Engineer: The target is a Streptomyces protein containing a resolvase/invertase-type recombinase catalytic domain, and the binder is a nanobody.

Target sequence: MPDDVIVGYLRRLDGTDDNAVRQLVLAMRNFADAKRLVLTMVFVEQEPGVTSTLGTMTRYCLRHGIRQVVVPSALHLNRLPGLAALSRELLAQSIGGQVWIATGGEDA

Starting nanobody: EVQLVESGGGVVQPGGSLRLSCAASGFTVSSYFMSWVRQAPGKGPEWVSSIIGRSGDTLYADSVKGRFTISRDNSKNTLYLQMNSLRPEDTALYYCAKEAWRGGIYTMYSSQGTLVTVSS

Where do they meet?

Analyst: On a target surface made of helices, a strand and nearby loops. The helical part includes R22, V25, L26 and R29, and the strand runs from M41 to V44. Numbering is sequential along each chain, not an antibody scheme. Every structure and binding effect here is computed rather than measured.

Engineer: Would the nanobody swap T107Y be a gain or a loss for binding?

Analyst: A predicted loss, so the start remains the running best. Threonine and tyrosine both rest against the target's M41. The ring may be awkward to accommodate, but the contacts don't explain the drop.

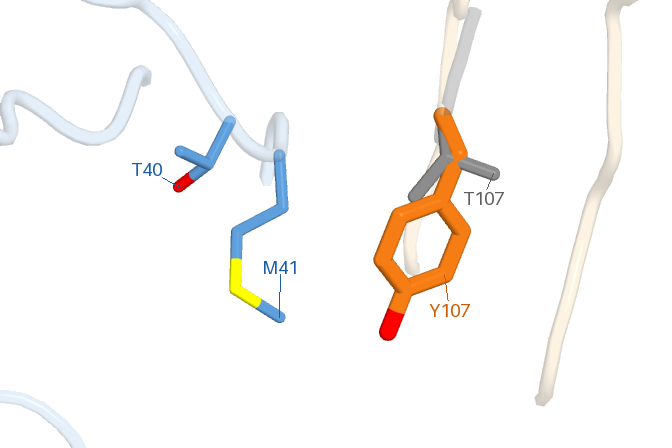
T107Y beside target T40 and M41, with the old side chain gray, the new one orange and target residues blue. These views use one predicted model apiece and draw its polar contacts as dashes; the discussion ignores those that don't recur across predictions.

Engineer: Is binding gained or reduced with G104N?

Analyst: Gained, in the prediction, and the swap is carried forward. Asparagine keeps glycine's backbone hydrogen bond to target V44 and adds a bond to target T53, which plausibly helps. Elsewhere, binder Q39 bonds to target N30 and the binder's M108 backbone to target R29, while binder Y106 loses its packing against target V42.

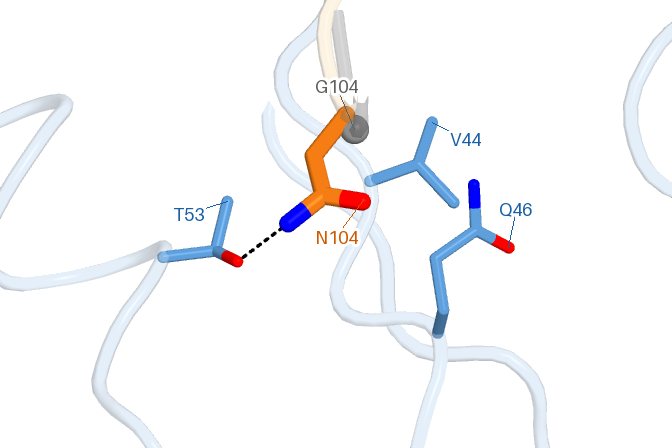
G104N with target V44, Q46 and T53.

Engineer: Compare the W101M variant with the running best: which binds more tightly?

Analyst: The running best is predicted to, so W101 stays. Tryptophan spans the target's helical V21 and strand residue V44, whereas the slimmer methionine reaches only V44. Binder M108 also loses its hold on target R29.

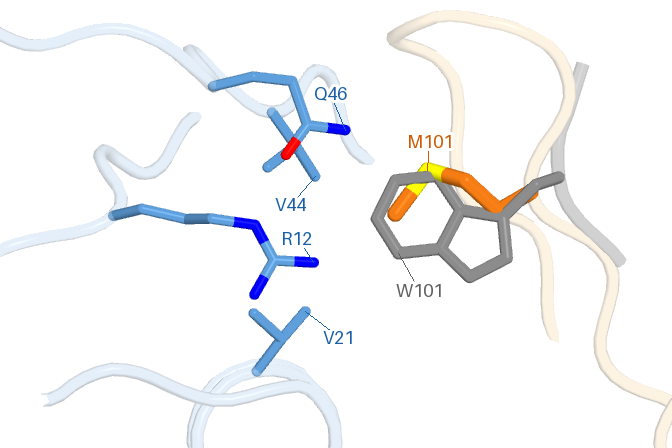
W101M with target R12, V21, V44 and Q46.

Engineer: Is F33K deleterious to binding?

Analyst: No, it is predicted to be advantageous, and it joins G104N in the running best. Phenylalanine only grazes target R22, and lysine puts a positive charge near that arginine, normally a penalty. Binder M108 gains packing against R22 but loses its backbone bond to target R29. These contacts don't clearly explain the gain.

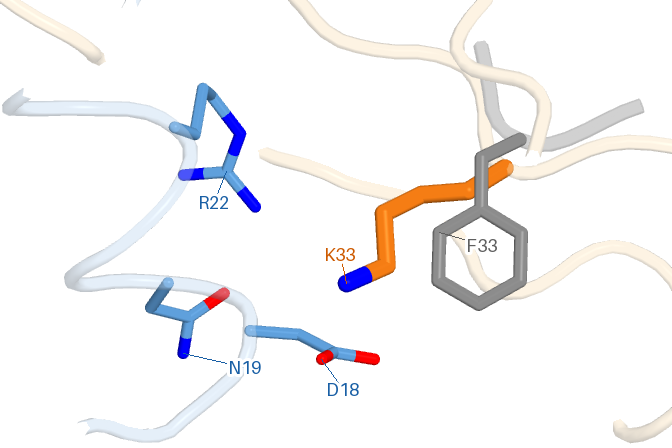
F33K with target D18, N19 and R22.

Engineer: How would you characterise the impact of E99Y on the bound state?

Analyst: The modelled bound state is strongly destabilised, so E99 stays. Glutamate lies against target R22 and forms a salt bridge with it. Tyrosine cannot supply that negative charge, a likely cause, though the variant has no reliable pose to inspect.

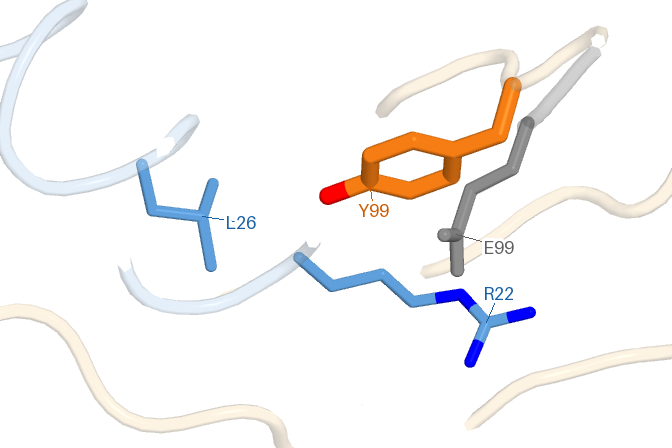
E99Y with target R22 and L26.

Engineer: Would W101I be a gain or a loss?

Analyst: A large predicted loss. Isoleucine gives up target V21 and V44 and merely brushes Q46, and new packing by binder N104 and Y106 doesn't compensate. Together with the methionine round, this suggests that it takes tryptophan's broad ring to cover both valines.

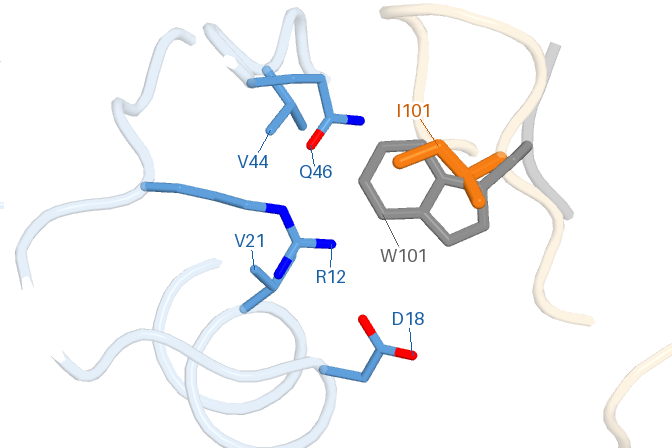
W101I with target R12, D18, V21, V44 and Q46.

Engineer: Is binding gained or reduced with N104H?

Analyst: Neither; predicted binding is about the same, and N104 stays. Histidine preserves the backbone bond to target V44 and the hydrogen bond to T53, adding packing against Q46 to no evident benefit. Reaching T53 may be what both polar side chains offer over glycine.

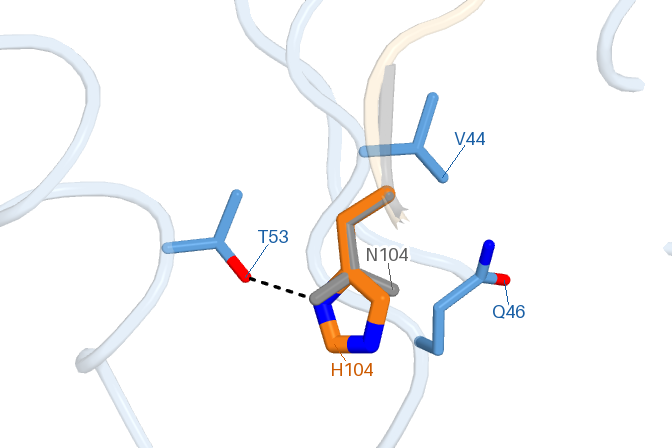
N104H with target V44, Q46 and T53.

Engineer: Which binds more tightly, the Y106P variant or the running best?

Analyst: The running best, by a wide predicted margin. Tyrosine sits against target V25 while its backbone bonds to the target strand at V42. Proline lacks both the aromatic ring and a backbone NH, and either could matter, but the variant cannot be placed with confidence.

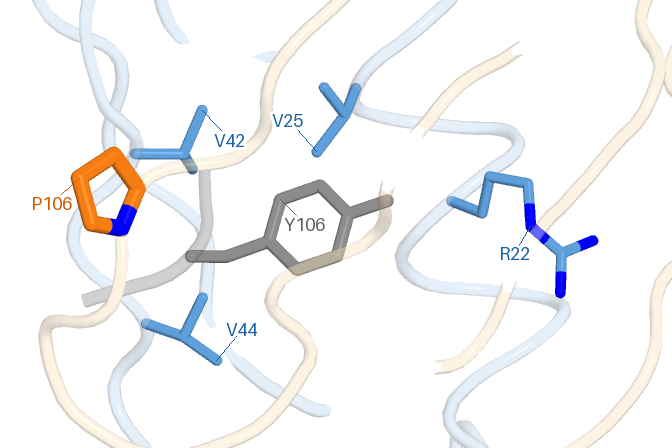
Y106P laid onto the earlier design's pose, with target R22, V25, V42 and V44.

Engineer: Is Y106D deleterious?

Analyst: Yes, severely so in the prediction, and it is dropped. No dependable pose emerges. A short, charged aspartate is presumably a poor replacement for a ring lying against the target's nonpolar V25.

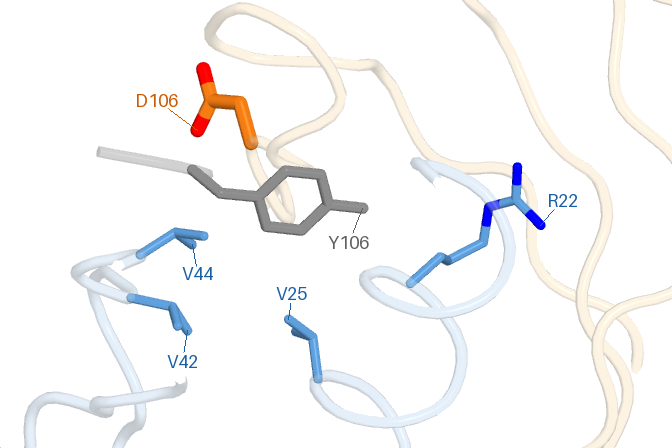
Y106D laid onto the earlier design's pose, with target R22, V25, V42 and V44.

Engineer: What does S35K do to the bound state?

Analyst: It is predicted to destabilise it greatly, so S35 stays. Serine hardly reaches target R22, while lysine brings a like charge close. Binder W47 and M108 both come off R22, and binder P45 leaves target N30, although binder Y95 picks up target R29. Since lysine is favored at binder position 33, charge alone seems insufficient; disturbed packing around R22 may be the difference.

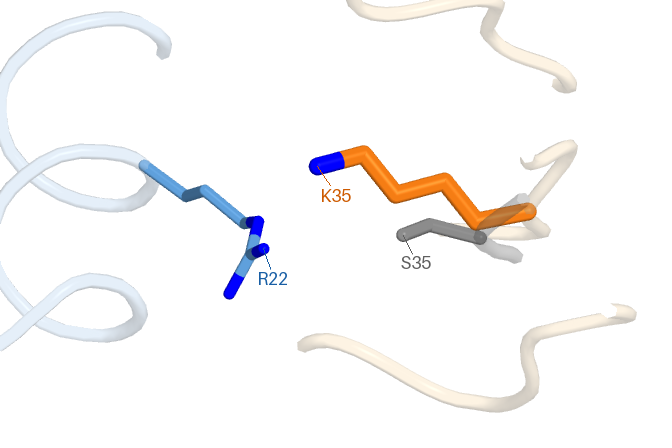
S35K with target R22.

Engineer: Would Y106N be a gain or a loss?

Analyst: A large computed loss, with no trustworthy pose. Asparagine is neutral, so aspartate's charge is probably not the whole problem at this position. Both lack the broad surface that tyrosine presents to target V25.

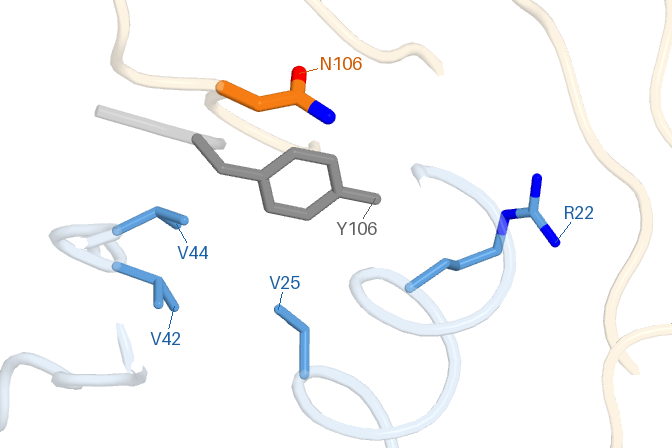
Y106N laid onto the earlier design's pose, with target R22, V25, V42 and V44.

Engineer: Is binding gained or reduced with I52S?

Analyst: Gained, as modelled, making the running best G104N+F33K+I52S. Neither isoleucine nor serine makes a consistent contact with the target, so the interface offers no explanation. An indirect effect of the smaller, polar residue on the nanobody's loops is possible, but that is conjecture.

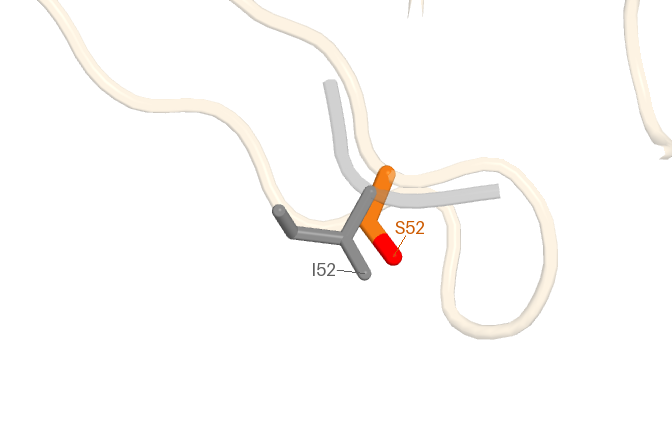
I52S, with no target residue close enough to be drawn.

Engineer: Compare Y106L with the running best: which binds more tightly?

Analyst: The running best is expected to, by far. Leucine keeps the backbone bond to target V42 but loses V25. Binder M108 takes up V25 while leaving target R22, and binder W101 and T107 lose target V21 and M41, respectively. Being hydrophobic is apparently not enough here.

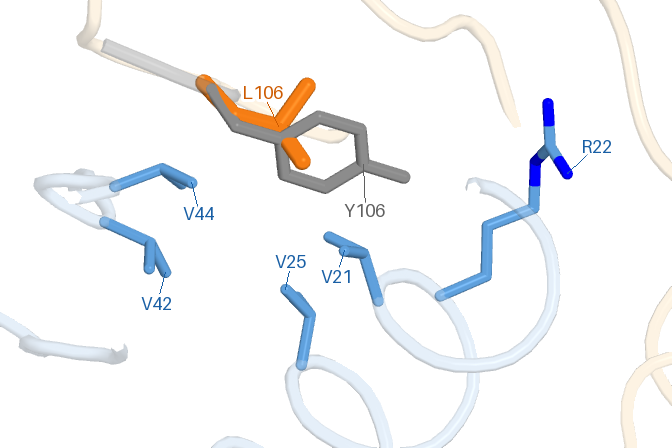
Y106L with target V21, R22, V25, V42 and V44.

Engineer: Is T107L deleterious?

Analyst: No, it is predicted to be neutral, and T107 stays. Leucine leans on target M41 just as threonine does. The hydroxyl therefore looks dispensable, and tyrosine's poorer showing here may reflect its size or shape.

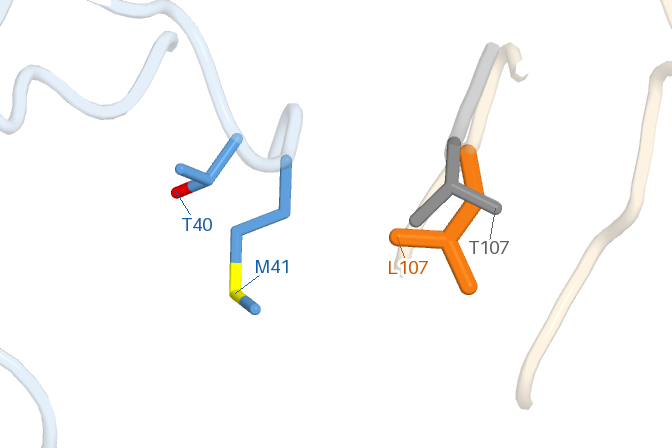
T107L with target T40 and M41.

Engineer: How would you characterise the impact of Y106W on the bound state?

Analyst: It is heavily destabilised in the prediction, so tyrosine stays. Tryptophan retains the V25 packing and V42 backbone bond on the target, and also reaches V21. However, binder W101 loses V21 and meets target Q46. The two large rings may compete for space, so an added contact need not help.

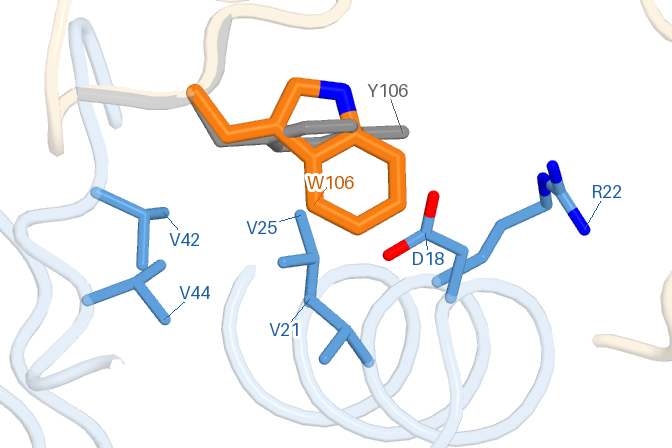
Y106W with target D18, V21, R22, V25, V42 and V44.

Engineer: Would M108D be a gain or a loss?

Analyst: A large predicted loss, and M108 stays. Methionine nestles against target R22, L26 and R29. Aspartate might seem suited to those arginines, yet it yields no reliable pose. The spot probably needs a flexible, nonpolar chain to cover the leucine and the arginines' hydrocarbon stems.

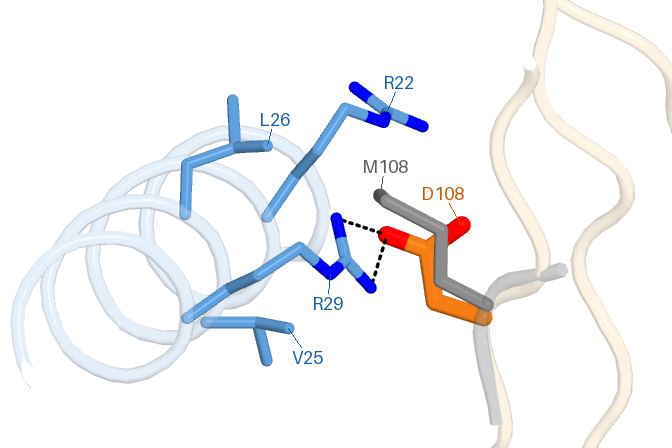
M108D with target R22, V25, L26 and R29.

Engineer: Is binding gained or reduced with Y106K?

Analyst: Predicted binding is sharply reduced, and the swap is dropped. The backbone bond to target V42 survives, but the V25 packing goes and the nanobody shifts on the target. A flexible, charged chain seems unable to stand in for the flat ring.

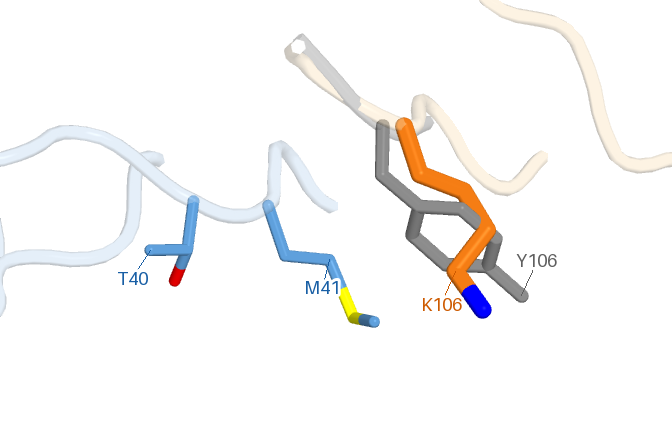
Y106K with the old binder laid onto the new pose, showing target T40 and M41.

Engineer: Which binds more tightly, the Y106V variant or the running best?

Analyst: The running best, by a large computed margin. Valine keeps the backbone bond to target V42 and packs against that residue too, but it loses V25, probably because it is too short. A new contact between binder W47 and target N19 doesn't make up for it.

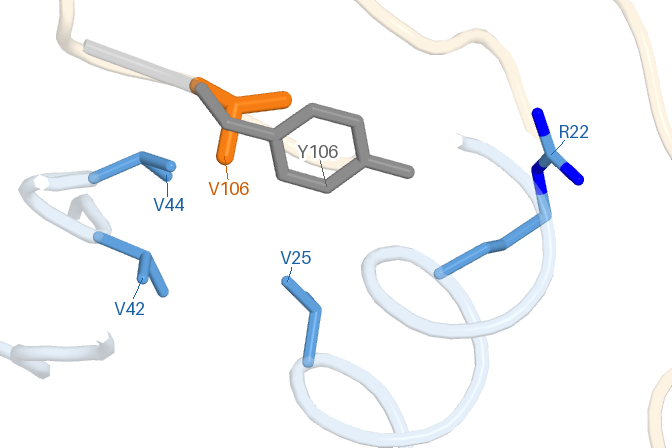
Y106V with target R22, V25, V42 and V44.

Engineer: Which design ranks highest overall?

Analyst: F33K+I52S+G104N, which is predicted to bind far better than the start and has a confidently modelled interface.

Its sequence: EVQLVESGGGVVQPGGSLRLSCAASGFTVSSYKMSWVRQAPGKGPEWVSSISGRSGDTLYADSVKGRFTISRDNSKNTLYLQMNSLRPEDTALYYCAKEAWRGNIYTMYSSQGTLVTVSS

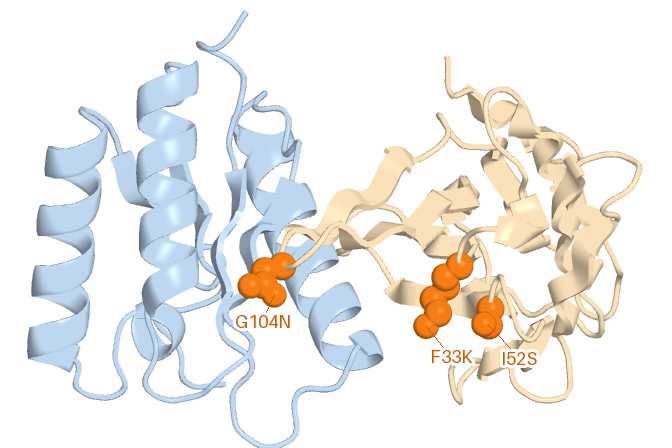
The whole final complex, with the target pale blue, the binder pale orange and the side chains that differ from the start as orange spheres.

Engineer: What does this target want from a binder?

Analyst: The predictions favor a binder loop that pairs with the target strand, through backbone bonds from 104 to V44 and from 106 to V42, while its side chains cover the adjacent helix. That means tyrosine at 106, where every replacement tried fares far worse, tryptophan at 101 across target V21 and V44, and methionine rather than aspartate at 108. At 104, they favor asparagine or histidine bonding to target T53. Position 107 accepts threonine or leucine against target M41, but tyrosine less well.

Around target R22, they favor the salt bridge from binder E99 and a small serine at 35. Binder K33 and S52 also help, for unclear reasons. Binder V37, Q39, P45, W47, I105 and S110 complete the modelled interface, but no swap tests them. The changes to avoid, by these predictions, are removing the acid at 99, putting lysine at 35, and altering the fit of the rings at 101 and 106, even with another hydrophobic residue.